# Fitting a minibinder to a NIPSNAP domain

An arginine juts from a helix of our target, a NIPSNAP domain-containing protein from Gammaproteobacteria, and meets the starting binder with both a salt bridge and hydrogen bonding. That binder is a 63-residue miniprotein with three helices. All structures and binding effects here are computed, and would need experiments to confirm them.

Target sequence: MIDELREYQFTTQAWEKYWGLFESLCLPIRGDEYGKLQGMWQERVGDKVTFRHIWRYDSLDERARLRGELIKVDAWRESFLPQAAPQVSKQFLQVLTPKLETNLDSLAPVRYLHVYRCPTGKAGAVIQQISTAIAQERVQVCGLWATEFSDPNQVVVMGPNAEAPPVDIQSSLVIETRTLKPLGIQAA

Starting binder: MKELIELLKKLIAGYKSMSQEEFKALLEILIDAQDAIEDNGDEISEDDKEELEDLIRNFFDQF

The two are predicted to dock like this:
Amino acid sequence: MIDELREYQFTTQAWEKYWGLFESLCLPIRGDEYGKLQGMWQERVGDKVTFRHIWRYDSLDERARLRGELIKVDAWRESFLPQAAPQVSKQFLQVLTPKLETNLDSLAPVRYLHVYRCPTGKAGAVIQQISTAIAQERVQVCGLWATEFSDPNQVVVMGPNAEAPPVDIQSSLVIETRTLKPLGIQAA
Amino acid sequence: MKELIELLKKLIAGYKSMSQEEFKALLEILIDAQDAIEDNGDEISEDDKEELEDLIRNFFDQF
């Protein structure tokens, strides 16, 4: 089981058009048949919008099969993509392994993204320390992921608090924290 | 085959400036090319087959 994190960048104007198409066309076309949606968030810094969305698949092979089927769906090919694809400035895709059981409901409290840039070989220790802190109820975390590609030294955390879970790793550890606004059904 | 691959690379690189009708046509060409590889792969070199499959998959993965 893998989670694909998709990160698309937009200007504000392109984002407003893209989100309209995503909500009205992308979500109804895909349903739960082309990966299972785990969450959708936006981050805004000035005129730059970053849209993050996570899709769950049973495997990378199953992902490849389902995406090959998706491109053949008439409404996707003829209605969604021709309007939506030009709006995206950049995109980045990452393959993650979830370390907590998650779903749309359990990820609804997410308001922050914490990305740990670990020293080589230290991602496992960081995951272990965060997992222990969760089990001991010392931190509130909604999602915890190891990164398979592109950077195995990256650990991804999502949760309700601006403060990243503390870890005891000497030197060179960098934590990038971003504010996330939930979208769609999670924006209750 | 290499001429087709180079043409597809150029079309893919310019997709953002295409009209909606041109973009739909590009998607149909890529889907047809993918199906042709599956049906007639023995007549295409393994290097060309892999390059074409990677090109098409990488393009579709953007969306």

The arginine is the target's Arg67. Along with Arg63 and Arg6, it engages the binder's C-terminal end. The binder's second helix runs past the target's Lys72 and Arg77 to a nonpolar patch of Leu81, Pro82 and Ala85. Each mutant is built on the best binder so far, the incumbent, and compared with it.

## The arginines and the nonpolar patch

Following Lys16His/Lys24Glu/Glu28Gln/Asp61Glu, the target is predicted to be bound far worse than by the starting design. No reliable pose emerges. In the incumbent, Lys16 hydrogen-bonds to the target backbone at Val88 and Ser89, while Glu28 pairs with the target's Arg77, and Asp61 with Arg63 and Arg67. The new Glu24 may also be repelled by the target's Glu78.

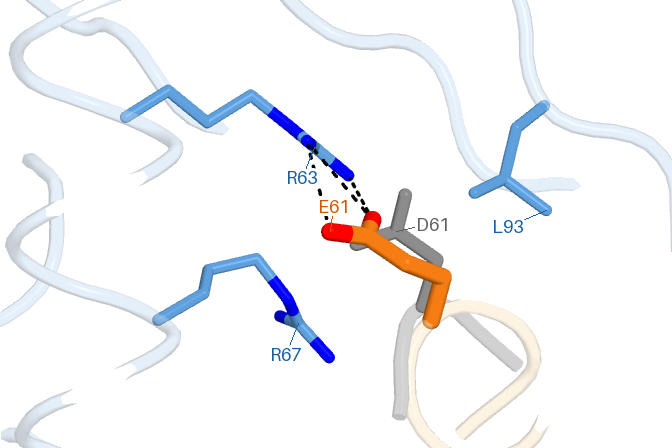
Asp61Glu beside the target's Arg63, Arg67 and Leu93, with the old side chain gray, the new one orange and target residues blue. In every panel, a dashed line is a polar contact in that particular model; the discussion ignores those that don't recur across predictions.

Next is a binder carrying Phe23Leu/Phe63Glu, which is predicted to fall far short of the incumbent. It too lacks a dependable pose. Both phenylalanines lay against the target's Leu81 and Ala85, so shrinking one and charging the other plausibly leaves the patch poorly covered.

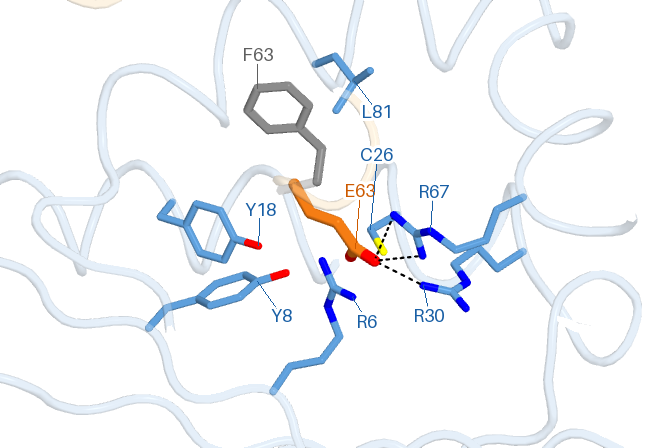
Phe63Glu among target residues including Arg6, Tyr8, Arg67 and Leu81.

With Tyr15Trp/Glu28Lys/Ile31Ala/Phe60Ile, affinity is expected to increase. Trp15 keeps the contact with the target's Ala85. Ile60 retains the backbone hydrogen bond to Arg67 and the packing on Ile71, and now leans on Arg67 too. Elsewhere, the binder's Glu38 gains a salt bridge to Lys72 and its Gln20 reaches Gln83.

There are costs: Lys28 rests against the target's Arg77 without a salt bridge, Ala31 only grazes the surface, and Lys16 loses its hydrogen bonds. No single mutation can take the credit, and all four carry forward.

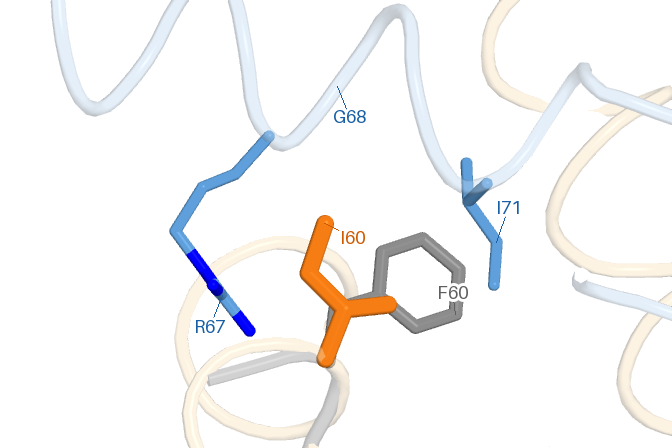
Phe60Ile next to the target's Arg67, Gly68 and Ile71.

The Phe23Met/Ile60Trp mutant gives a large predicted loss of affinity. Trp60 reaches the target's Trp76 and Leu81 but stops packing on Arg67. Met23 keeps only Pro82, giving up Leu81 and Ala85. A flexible chain may be a poor substitute for a flat ring on this patch.

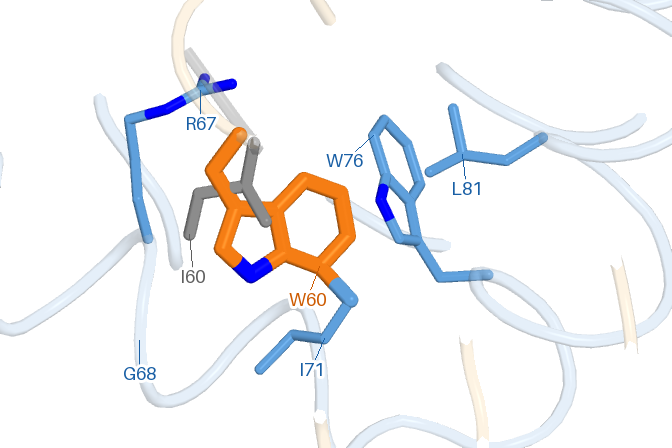
Ile60Trp with the target's Arg67, Ile71, Trp76 and Leu81.

## The middle helix and the C-terminal end

On this prediction, Lys16Trp/Leu27Gln/Gln34Glu would make binding far weaker. The model cannot place the binder with confidence. Lys16 was only brushing the target, but Leu27 sat on Arg77 and Leu81, where a polar amide probably fits badly. Gln34 had rested on the target's Gly68 and Lys72.

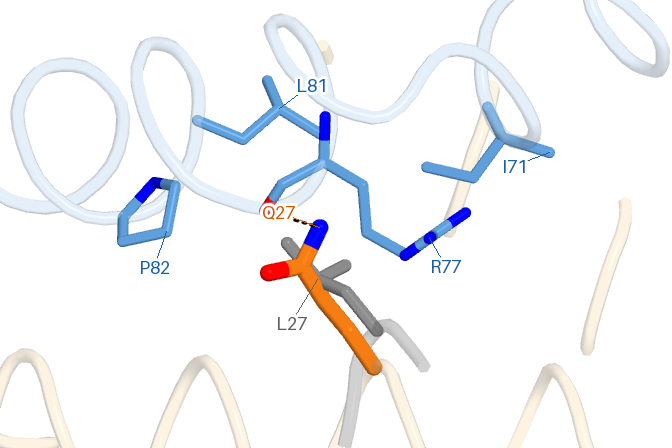
Leu27Gln facing the target's Ile71, Arg77, Leu81 and Pro82.

After Asp61Pro/Gln62Asn, predicted binding is much worse than the incumbent's. Asn62 adds backbone hydrogen bonds to the target's Arg6 and Gln91, and Pro61 bonds through its backbone to Arg6 and Arg67. However, the salt bridges to Arg63 and Arg67 vanish, as does Ile60's hydrogen bond. The new bonds apparently cannot replace a negative charge among these arginines.

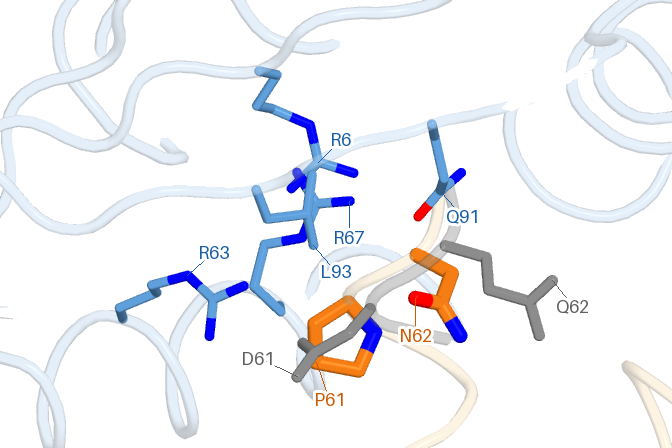
Asp61Pro and Gln62Asn near the target's Arg6, Arg63, Arg67 and Gln91.

A binder carrying Trp15Ile/Leu27Trp badly underperforms the incumbent in predicted binding. No convincing pose forms. Isoleucine may be too short to reach the target's Ala85, and tryptophan too bulky for leucine's place against Arg77 and Leu81.

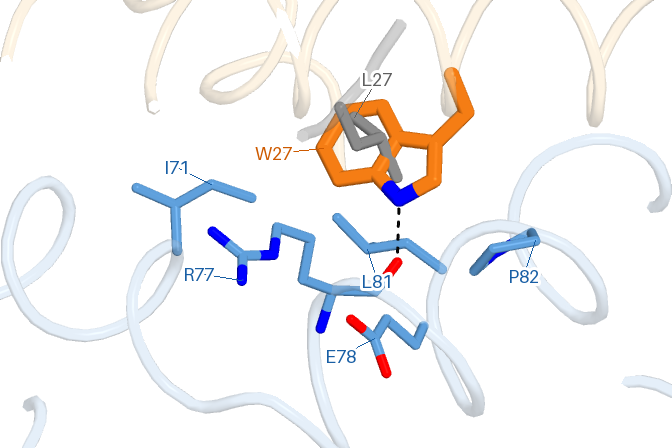
Leu27Trp with the target's Ile71, Arg77, Glu78, Leu81 and Pro82.

In the event of Gln20Leu/Gln34Glu, affinity is expected to decrease. Leu20 holds the target's Pro82 but loses Gln83. Glu34 might look like a partner for Lys72, yet it scarcely meets that lysine and leaves Gly68. The binder's Phe23 and Lys24 also slip off Leu81 and Glu78, respectively, suggesting a looser fit along the helix.

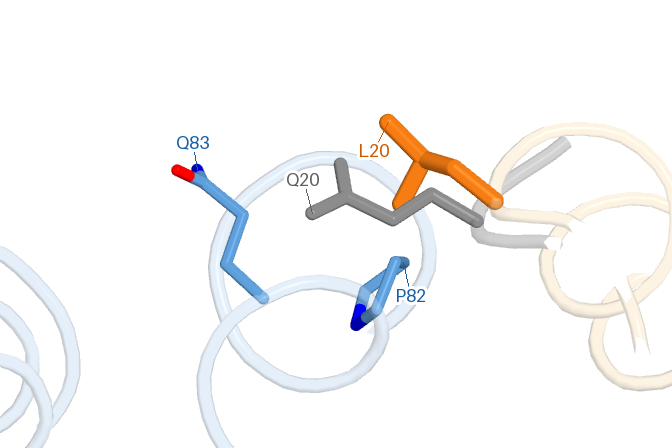
Gln20Leu beside the target's Pro82 and Gln83.

Lys16Trp/Asp61Val/Phe63Ile brings a predicted loss of affinity. Trp16 finds no lasting partner. Val61 packs against the target's Arg63 and Arg67 but cannot pair with their charges. Ile63 keeps Leu81 and loses Ala85, while the binder's Phe23 leaves Leu81. Both the charge pairing and the nonpolar cover are thinner.

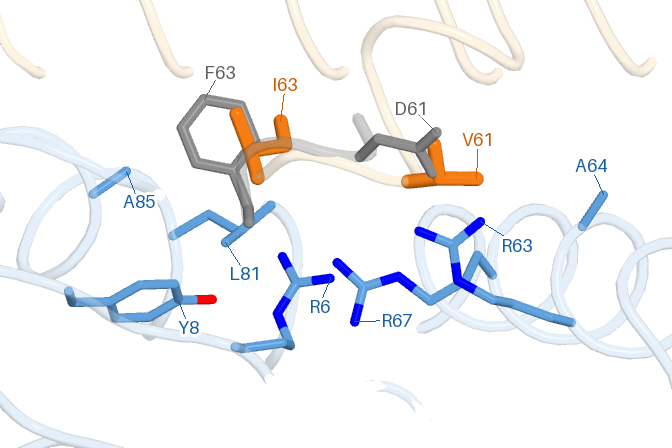
Asp61Val and Phe63Ile with the target's Arg6, Arg63, Arg67, Leu81 and Ala85.

## Around Lys72 and Pro82

By the model's estimate, Leu30Ala/Glu38Asp/Lys49Arg would make binding stronger. Asp38, like the glutamate before it, pairs with the target's Lys72 while sitting near the like-charged Glu69. Binder positions 30 and 49 make no steady contact before or after, and Phe23 loses its touch on Leu81. The contacts do not explain the gain. This mutant becomes the incumbent.

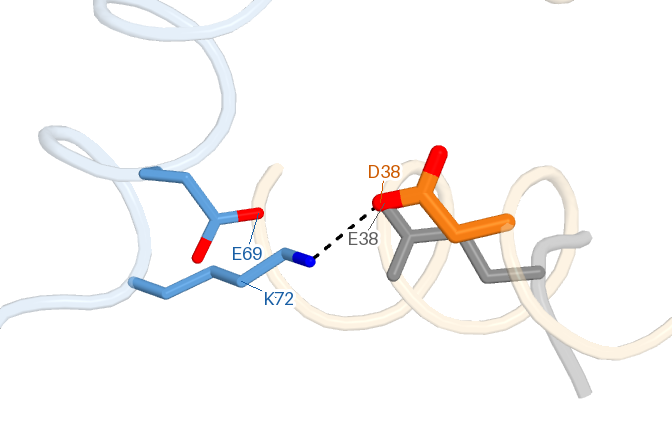
Glu38Asp near the target's Glu69 and Lys72.

Following Trp15Leu/Gln20Tyr/Asp35Glu, the target is predicted to be held far less well. The pose is uncertain. Trp15 had packed on the target's Ala85 and Gln20 on Pro82, and Asp35 had both packed and paired with Lys72. Glutamate preserves that charge, though its extra length could disturb the fit.

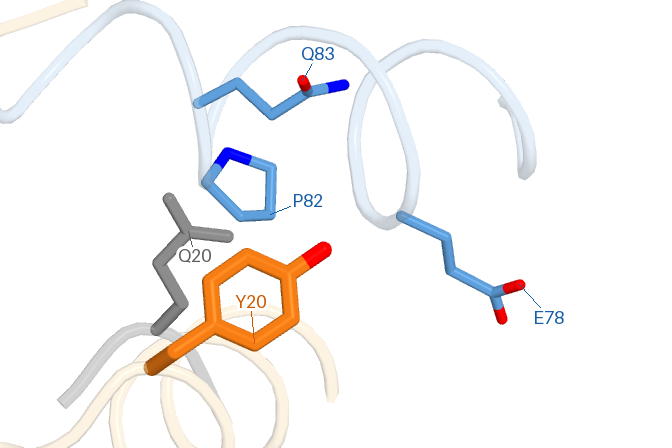
Gln20Tyr alongside the target's Glu78, Pro82 and Gln83.

The binder with Phe23Ala/Asp35Lys/Asp61Tyr/Phe63Gln trails the incumbent by a wide predicted margin. It has no trustworthy pose. The mutations strip both phenylalanines from the nonpolar patch, remove the acid beside the target's Arg63 and Arg67, and point a positive charge at Lys72. Any of these could hurt.

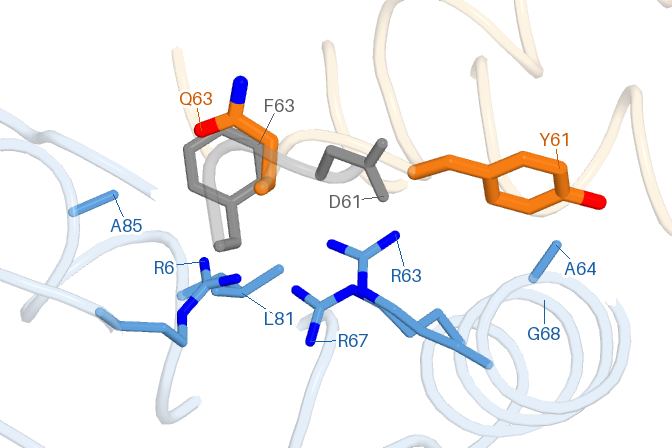
Asp61Tyr and Phe63Gln with the target's Arg6, Arg63, Arg67, Leu81 and Ala85.

With Trp15Met/Lys24Arg/Gln34Trp, affinity is expected to drop sharply. Arg24 adds a salt bridge and a hydrogen bond to the target's Glu78, and Trp34 keeps the contacts with Gly68 and Lys72. Met15, though, comes away from Ala85. That lost packing may outweigh the new pairing at the rim, although the bulk of Trp34 could also contribute.

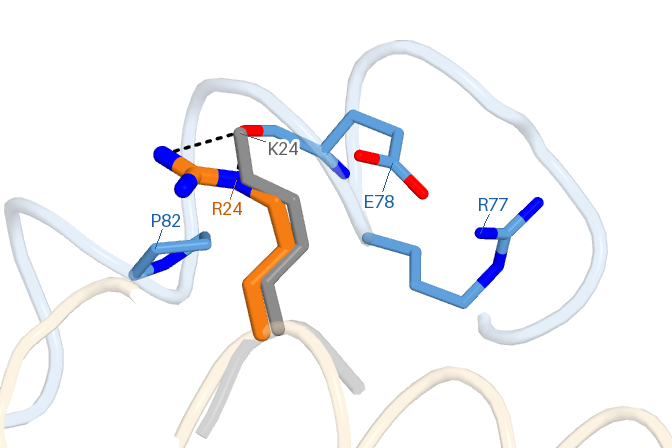
Lys24Arg beside the target's Arg77, Glu78 and Pro82.

For Trp15Phe/Gln20Tyr/Lys28Leu, the prediction is a loss of affinity. Tyr20 and Leu28 preserve the packing on the target's Pro82 and Arg77. The binder's Gln62 gains a hydrogen bond to Gln91, while its Lys24 leaves Glu78. Phe15 has no steady contact, although tyrosine and tryptophan both reached Ala85, so an aromatic ring alone seems insufficient.

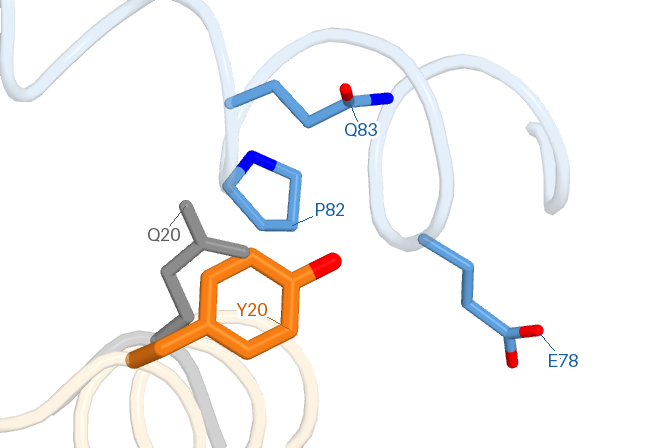
Gln20Tyr with the target's Glu78, Pro82 and Gln83.

## Leu81 and the periphery

On this prediction, Leu27Phe/Phe63Met would weaken binding greatly. No reliable pose is found, even though both replacements are hydrophobic. Leu27 had fitted against the target's Arg77, Leu81 and Pro82, and Phe63 against Leu81 and Ala85. Shape probably matters here as well as greasiness.

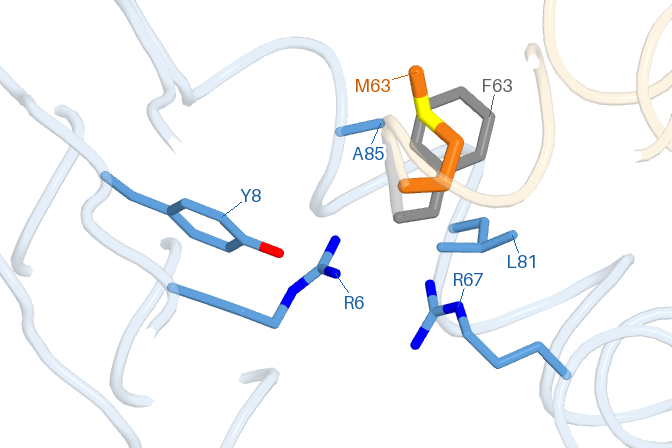
Phe63Met near the target's Arg6, Tyr8, Arg67, Leu81 and Ala85.

After Asp39Lys/Ile44Met, the target is predicted to be bound better than by the incumbent. Position 39 in the binder's second helix and position 44 in the following loop make no steady target contact, before or after. An effect on the binder's own fold or charge is possible, but the contacts offer no explanation. Both mutations are kept.

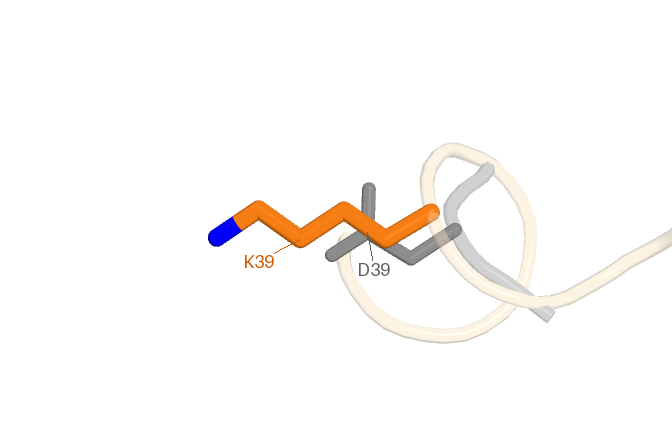
Asp39Lys, with no target residue close enough to draw.

A binder carrying Phe23Lys/Arg57Lys falls far below the incumbent in predicted binding. Lys57 only skims the target, as the arginine did. Lys23 abandons the target's Leu81, Pro82 and Ala85 for Pro86, and the pose shifts. The binder's Leu27 leaves Arg77 and its Gln20 leaves Pro82. New contacts, including a salt bridge from Asp35 to the target's Arg77, do not compensate. A charge on the nonpolar patch is the likelier cause.

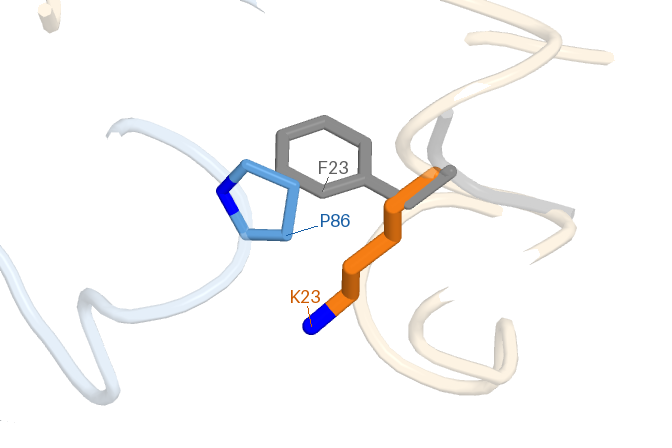
Phe23Lys near the target's Pro86, with the old binder laid onto the new pose.

## What the site asks for

The best design combines Tyr15Trp/Glu28Lys/Ile31Ala/Phe60Ile, Leu30Ala/Glu38Asp/Lys49Arg and Asp39Lys/Ile44Met. It is predicted to bind far better than the start, with a confidently modelled interface.

Final binder: MKELIELLKKLIAGWKSMSQEEFKALLKIAADAQDAIDKNGDEMSEDDREELEDLIRNFIDQF

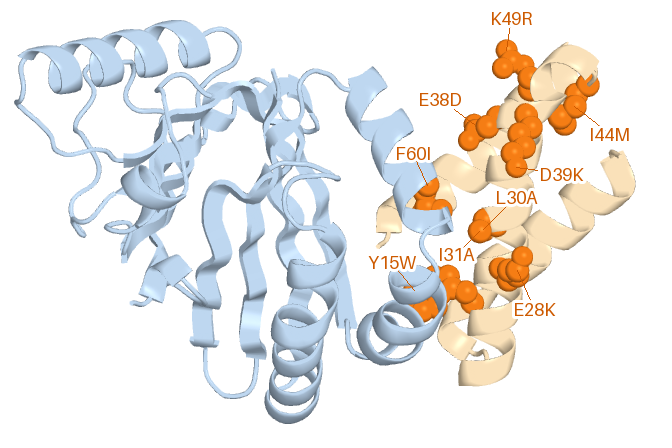
The final complex, with the target pale blue, the binder pale orange and side chains that differ from the start as orange spheres.

Because mutations always came in groups, preferences at individual positions are inferences. The predictions favor covering the target's Leu81, Pro82 and Ala85 with phenylalanines at binder positions 23 and 63, leucine at 27, and tryptophan at 15, where tyrosine also reaches. Every mutant that altered 23, 27 or 63 fared worse.

They also favor aspartate at binder position 61, facing the target's Arg63 and Arg67, with isoleucine at 60 against Arg67 and Ile71. The target's Lys72 is well served by the binder's Asp35, an acid at 38 and glutamine at 34. A salt bridge to the target's Arg77 appears dispensable.

The changes to avoid, on these predictions, are polar or smaller side chains on the nonpolar patch, aromatic bulk at binder position 27, and giving up the acids that face the target's Arg63, Arg67 and Lys72, even in exchange for new hydrogen bonds.